Client: The target is a DUF7344 domain-containing protein from Natrinema sp. CBA1119: MTNTECGRAFPMSLEDVFQAVSNSRRRRVILSVDRVENGVDANQLSIEIASRENAIDPSKMTGEQRSRVYVNLVQDHLITLDELNVARYDPRSKLVKATDTTAPLARLIREVTADCYTPVEDAGE

The starting minibinder is: SEAEEQYRRAMKEVLVNAIKMDELQDKAEKKGKLTEEMKELVDEGNELAKKLVKILDEHIDDPDDEEANKELKKLLKKFKKVLKEFKKAAKQ

Consultant: All structures and outcomes here are computed rather than measured, with each edit's effect inferred from a model's assessment of the interface.

Client: What would you expect the binder edits L15W and K50E together to do to binding?

Consultant: Probably weaken it, so the start remains the reference. In the first helix, L15 rests against the target's L14, V17 and F18; in the second, K50 also meets F18. The mutant has no reliable pose. Tryptophan may be too bulky, but either edit could be responsible.

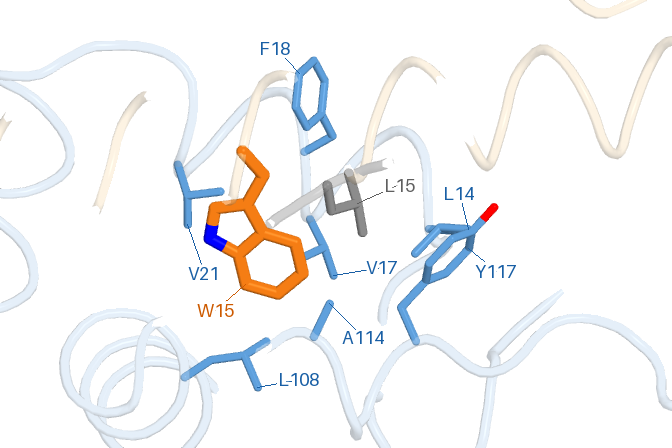
L15W, with the old side chain gray, the new one orange, and target residues including L14, V17 and F18 blue. These views use one predicted model apiece and draw its polar contacts as dashes; some don't hold up in repeat predictions, and the text doesn't count them.

Client: Is binding worse or better with D22S and K80A?

Consultant: Predicted better, making this the reference. Binder position 22 trades a salt bridge with target R27 for hydrogen bonds to R27 and the backbone of target S22, while binder D26 gains contact with target S24. Third-helix position 80 makes no lasting target contact either way, so the serine is the likelier cause, though it is not isolated.

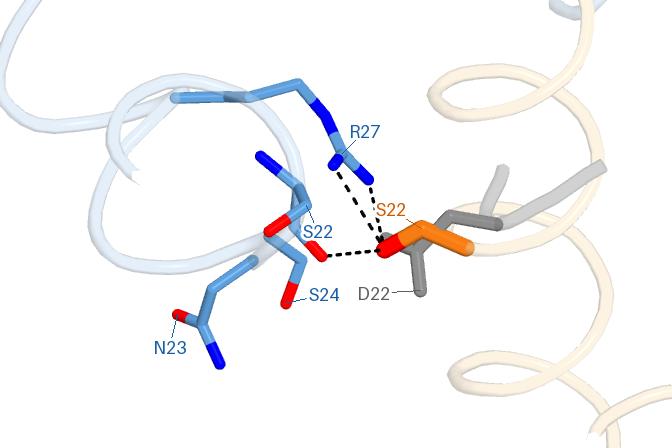
D22S with target S22, S24 and R27.

Client: Characterise the effect of E13R.

Consultant: Unfavourable: predicted binding suffers. Binder E13, in the first helix, has no steady partner, and arginine only grazes target G124. The pose shifts and binder D57 gains a hydrogen bond to the target's E15 backbone, none of which clearly explains the loss.

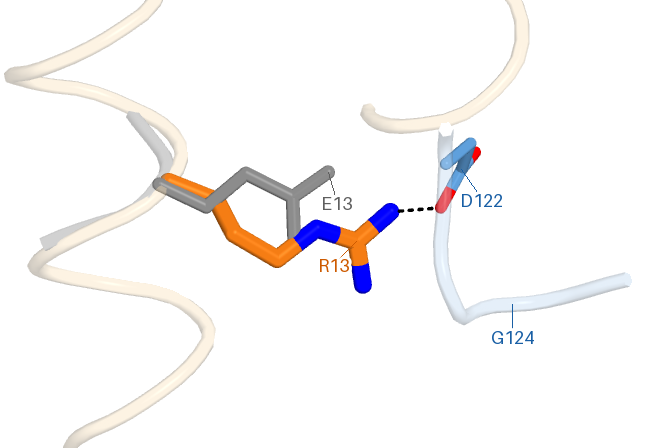
E13R with target D122 and G124.

Client: Say what K20I does to the interaction.

Consultant: It tightens the modelled interaction and joins the reference. The first-helix lysine lies against target V112 and C116, while isoleucine touches only V112 here. That nonpolar patch plausibly prefers an uncharged, hydrophobic neighbour.

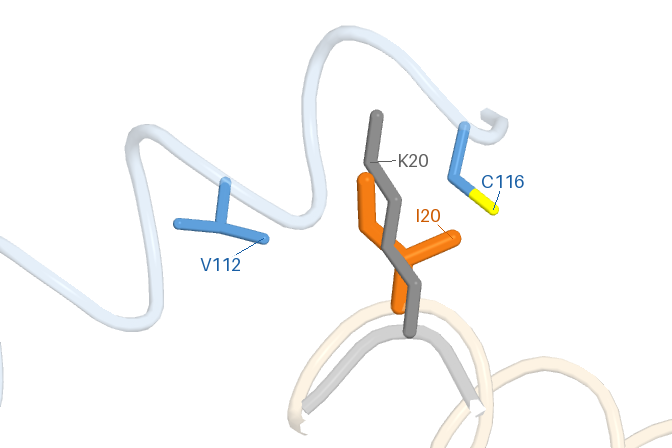
K20I with target V112 and C116.

Client: L56I: good idea or bad idea for binding?

Consultant: Bad idea; predicted binding drops. Both side chains reach target L14 from the second helix. Binder I20 gains target C116, but binder D26 loses its hydrogen bond and packing with target S24. Isoleucine's branching near the backbone may subtly alter how the helices sit.

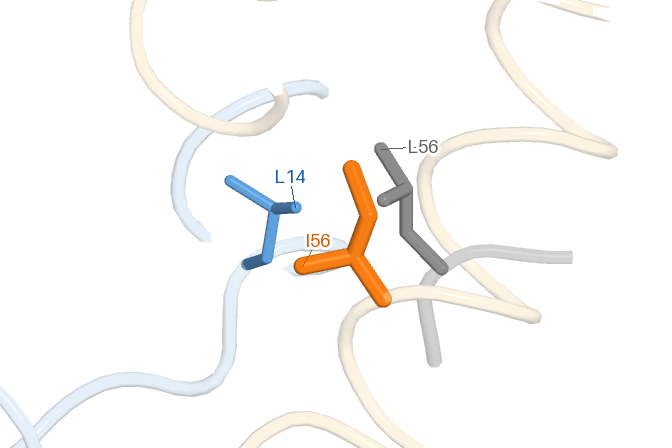
L56I with target L14.

Client: What would you expect from D57V?

Consultant: Probably much weaker binding, with no dependable pose. Binder D57, late in the second helix, sits near the like-charged target E15, yet removing the charge does not help. In the starting design it hydrogen-bonds to the target's L14 backbone, which a valine side chain cannot do.

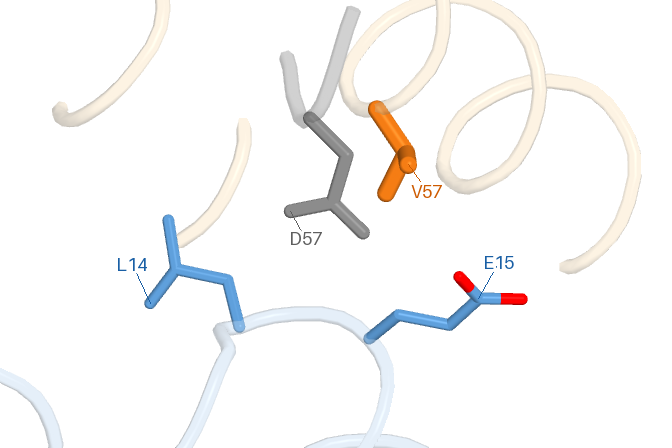
D57V with target L14 and E15.

Client: Is binding worse or better with L15I?

Consultant: Far better in the prediction, and this becomes the reference. Isoleucine keeps leucine's contacts with target L14, V17 and F18 and adds F10. Binder M11 and I60 also reach target A9 and R8, respectively. The new shape seems to fit this hydrophobic cluster while letting the target's N-terminal loop settle against the binder.

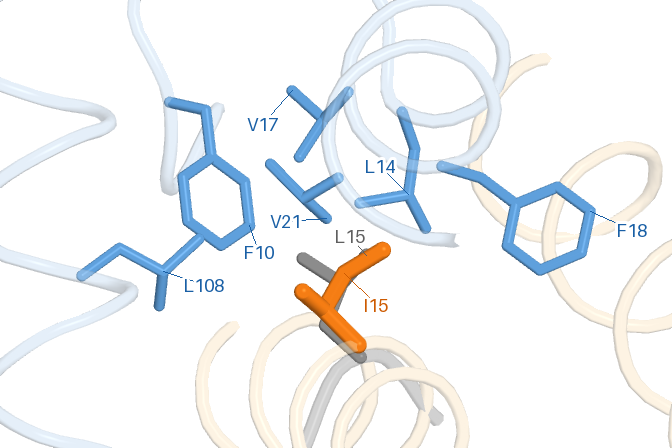
L15I with target F10, L14, V17 and F18.

Client: Characterise the effect of R8Y in the binder.

Consultant: Strongly unfavourable for predicted binding. This first-helix arginine lies against target A9. Tyrosine finds no stable partner, and binder M11 loses A9 too. A rigid ring may follow that loop less well than a long, flexible side chain.

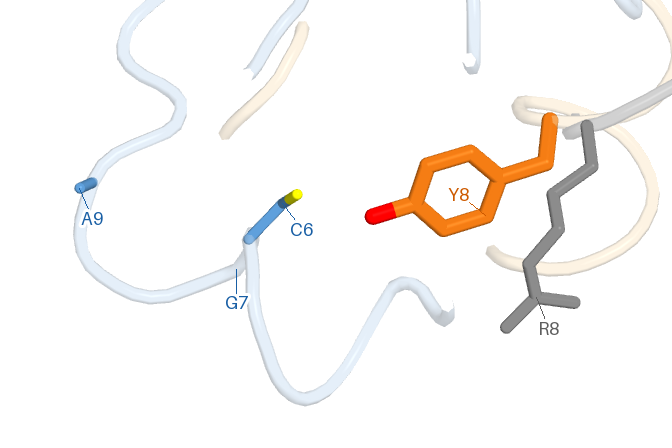
R8Y with target C6, G7 and A9.

Client: Say what S22Q in the binder does to the interaction.

Consultant: It greatly loosens the modelled interaction. Glutamine still hydrogen-bonds to target R27 and the S22 backbone, but the pose shifts. Despite a new contact with target C116, the binder loses contacts with A9, F10 and S24. The longer side chain probably needs more room than this site offers.

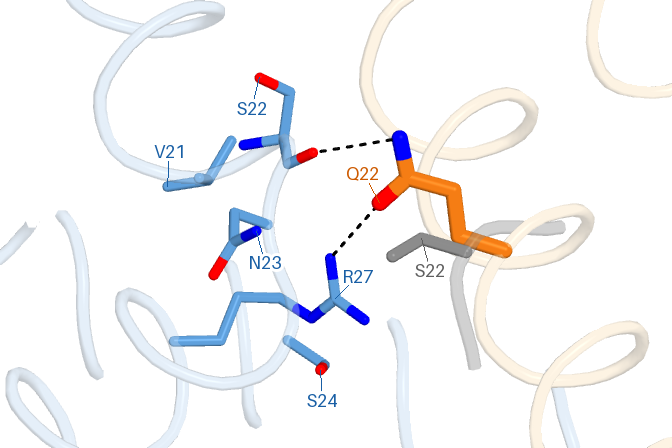
S22Q with target S22, S24 and R27.

Client: K12Q with I19E: good idea or bad idea?

Consultant: Bad idea; predicted binding falls sharply, and no convincing pose emerges. In the binder's first helix, K12 only brushes target F10, whereas I19 nestles among V21, R27, L108 and V112. A charge in that largely hydrophobic pocket is the likelier culprit, though the edits are not separated.

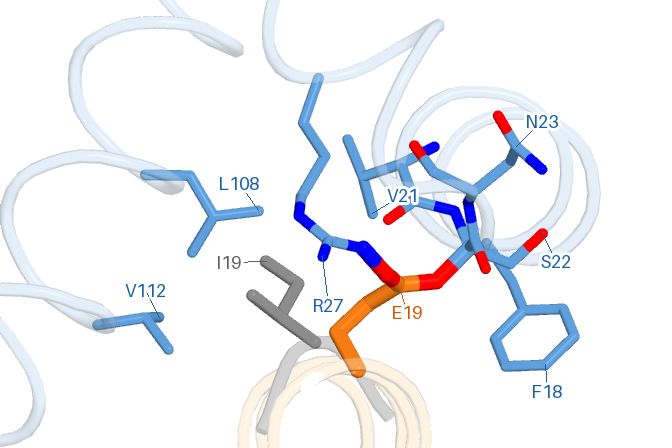
I19E with target V21, R27, L108 and V112.

Client: What would you expect from E23Q with D57N?

Consultant: Probably far weaker binding; the mutant has no trustworthy pose. In the reference, binder E23 forms a salt bridge with target R27, and D57 hydrogen-bonds to the backbone of target L14 and E15. Amides keep roughly the same shapes but lack the charge, which could matter at either site or both.

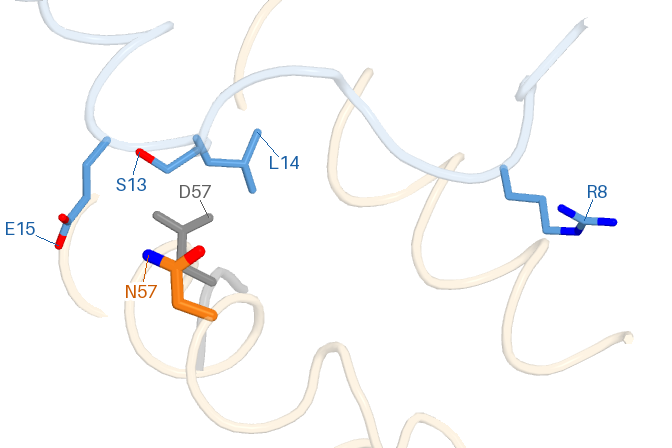
D57N with target S13, L14 and E15.

Client: Is binding worse or better with V53Y?

Consultant: Predicted much worse. This second-helix valine fits against target L14, E15 and F18. Tyrosine gains a hydrogen bond to E15 but gives up the other two, and the binder's contacts with target R8, A9 and F10 disappear. The ring looks too large for the space.

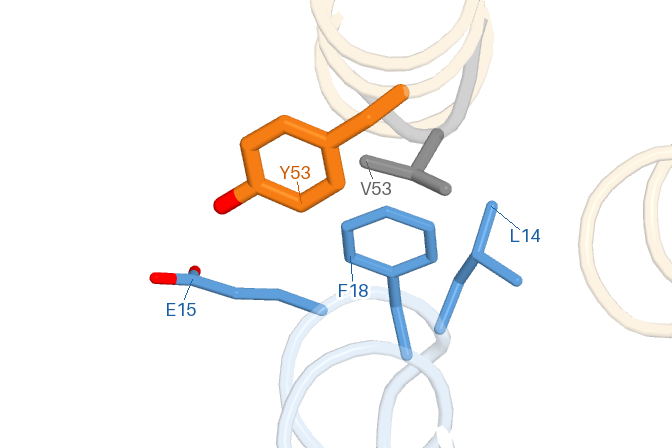
V53Y with target L14, E15 and F18.

Client: Characterise the effect of K12Y with S22E.

Consultant: Strongly unfavourable in the prediction. Binder Y12 reaches target L108, and E22 replaces serine's hydrogen bonds with a salt bridge to target R27. The pose shifts, and contacts with target S24 and R8 are lost. Neither edit is isolated, but the result fits a preference for something small at position 22.

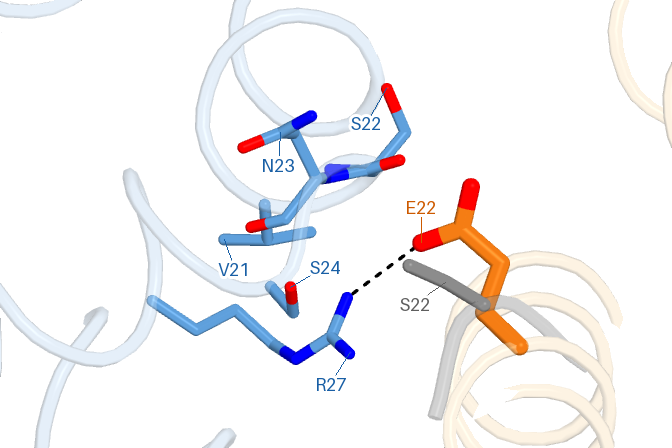
S22E with target S22, S24 and R27.

Client: Say what D57V does on the current reference.

Consultant: It greatly loosens the modelled interaction here too. Valine touches target E15 but forfeits aspartate's backbone hydrogen bonds to L14 and E15. The binder shifts, finding target R28 and C116 while losing contacts with A9, F10 and F18. Aspartate probably anchors it by capping the start of that target helix.

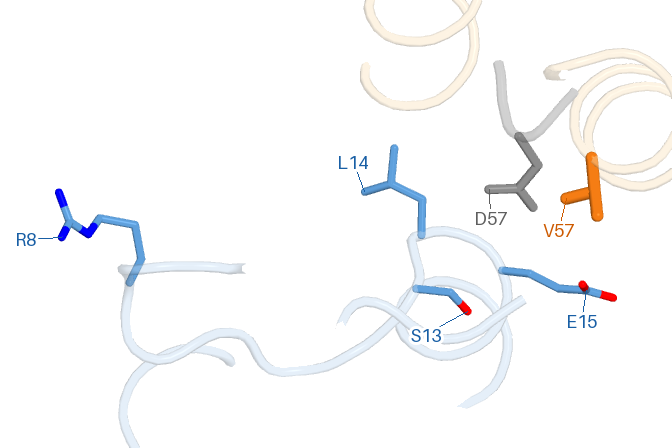
D57V with target S13, L14 and E15.

Client: R8L in the binder: good idea or bad idea?

Consultant: Bad idea; predicted binding drops. Leucine touches the target's R8 instead of A9. Binder M11 loses target A9, I15 loses target F10, and D26 loses its hydrogen bond to target S24. Like tyrosine, leucine seems to hold the loop less well than arginine.

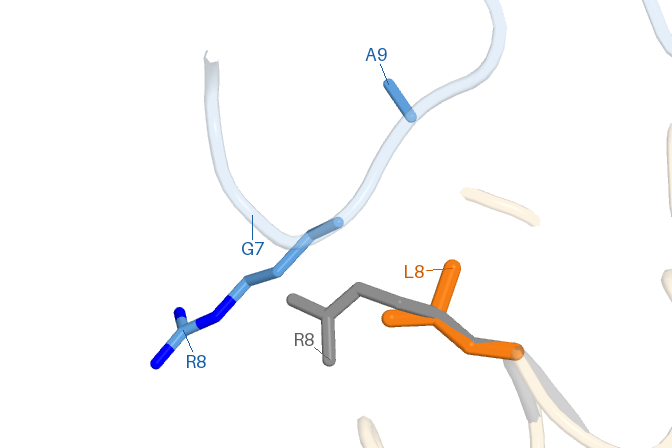
R8L with target G7, R8 and A9, the old binder laid onto the new pose.

Client: What would you expect from M11Q?

Consultant: Probably stronger binding, so it enters the reference. Glutamine keeps this first-helix position's contacts with target R8, A9 and L14 and adds hydrogen bonds to the backbone of G7 and A9. Binder E4 also gains target C6 and G7. An amide can pair with exposed loop backbone in a way methionine cannot.

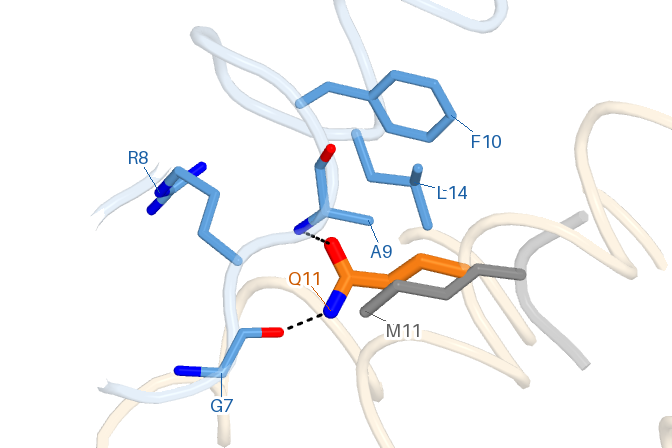
M11Q with target G7, R8, A9 and L14.

Client: Is binding worse or better with Q11V and A18W?

Consultant: Predicted far worse, with no credible pose. Valine cannot make binder Q11's hydrogen bonds to the loop, and tryptophan may crowd target F18, which the first helix's small A18 touches. Either could account for the loss.

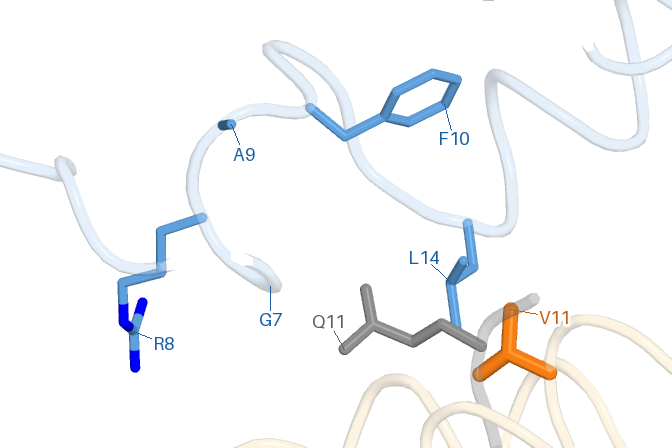
Q11V with target G7, R8, A9 and L14.

Client: Which design is best overall?

Consultant: The one carrying M11Q, L15I, K20I, D22S and K80A. It has a confidently modelled interface and is predicted to bind far better than the start: SEAEEQYRRAQKEVIVNAIIMSELQDKAEKKGKLTEEMKELVDEGNELAKKLVKILDEHIDDPDDEEANKELKKLLKKFAKVLKEFKKAAKQ

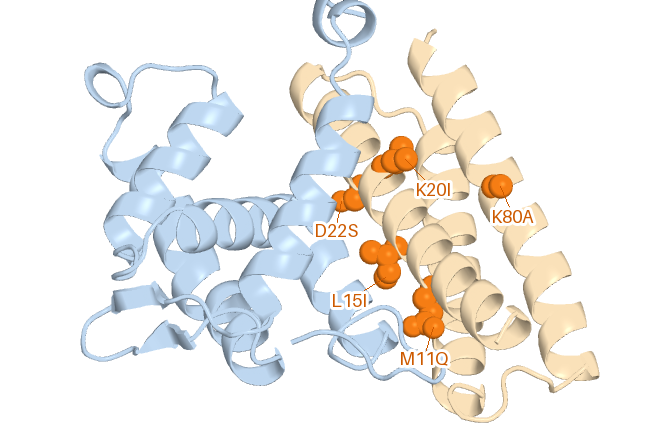
The final complex, with the target pale blue, the binder pale orange and side chains that differ from the start as orange spheres.

Client: What does this target want from a binder?

Consultant: The predictions favour a closely fitted hydrophobic centre. Binder I15, A18, V53 and L56 cover the target's patch around L14 and F18, while V16, I19 and I20 cover the one around V112.

Around that centre, they favour polar side chains that meet the target's backbone: binder R8 and Q11 along the loop from C6 to A9, D57 at L14 and E15, and a small serine at 22. Binder E23 pairs with target R27, and D26 with target S24.

They disfavour tyrosine at binder position 53, tyrosine or leucine at 8, arginine at 13, isoleucine at 56, longer side chains at 22, and valine at 57 despite the neighbouring negative charge. Tryptophan at 15 or 18, a charge at 19, valine at 11 and amides at 23 or 57 also look risky, though that evidence comes only from paired edits.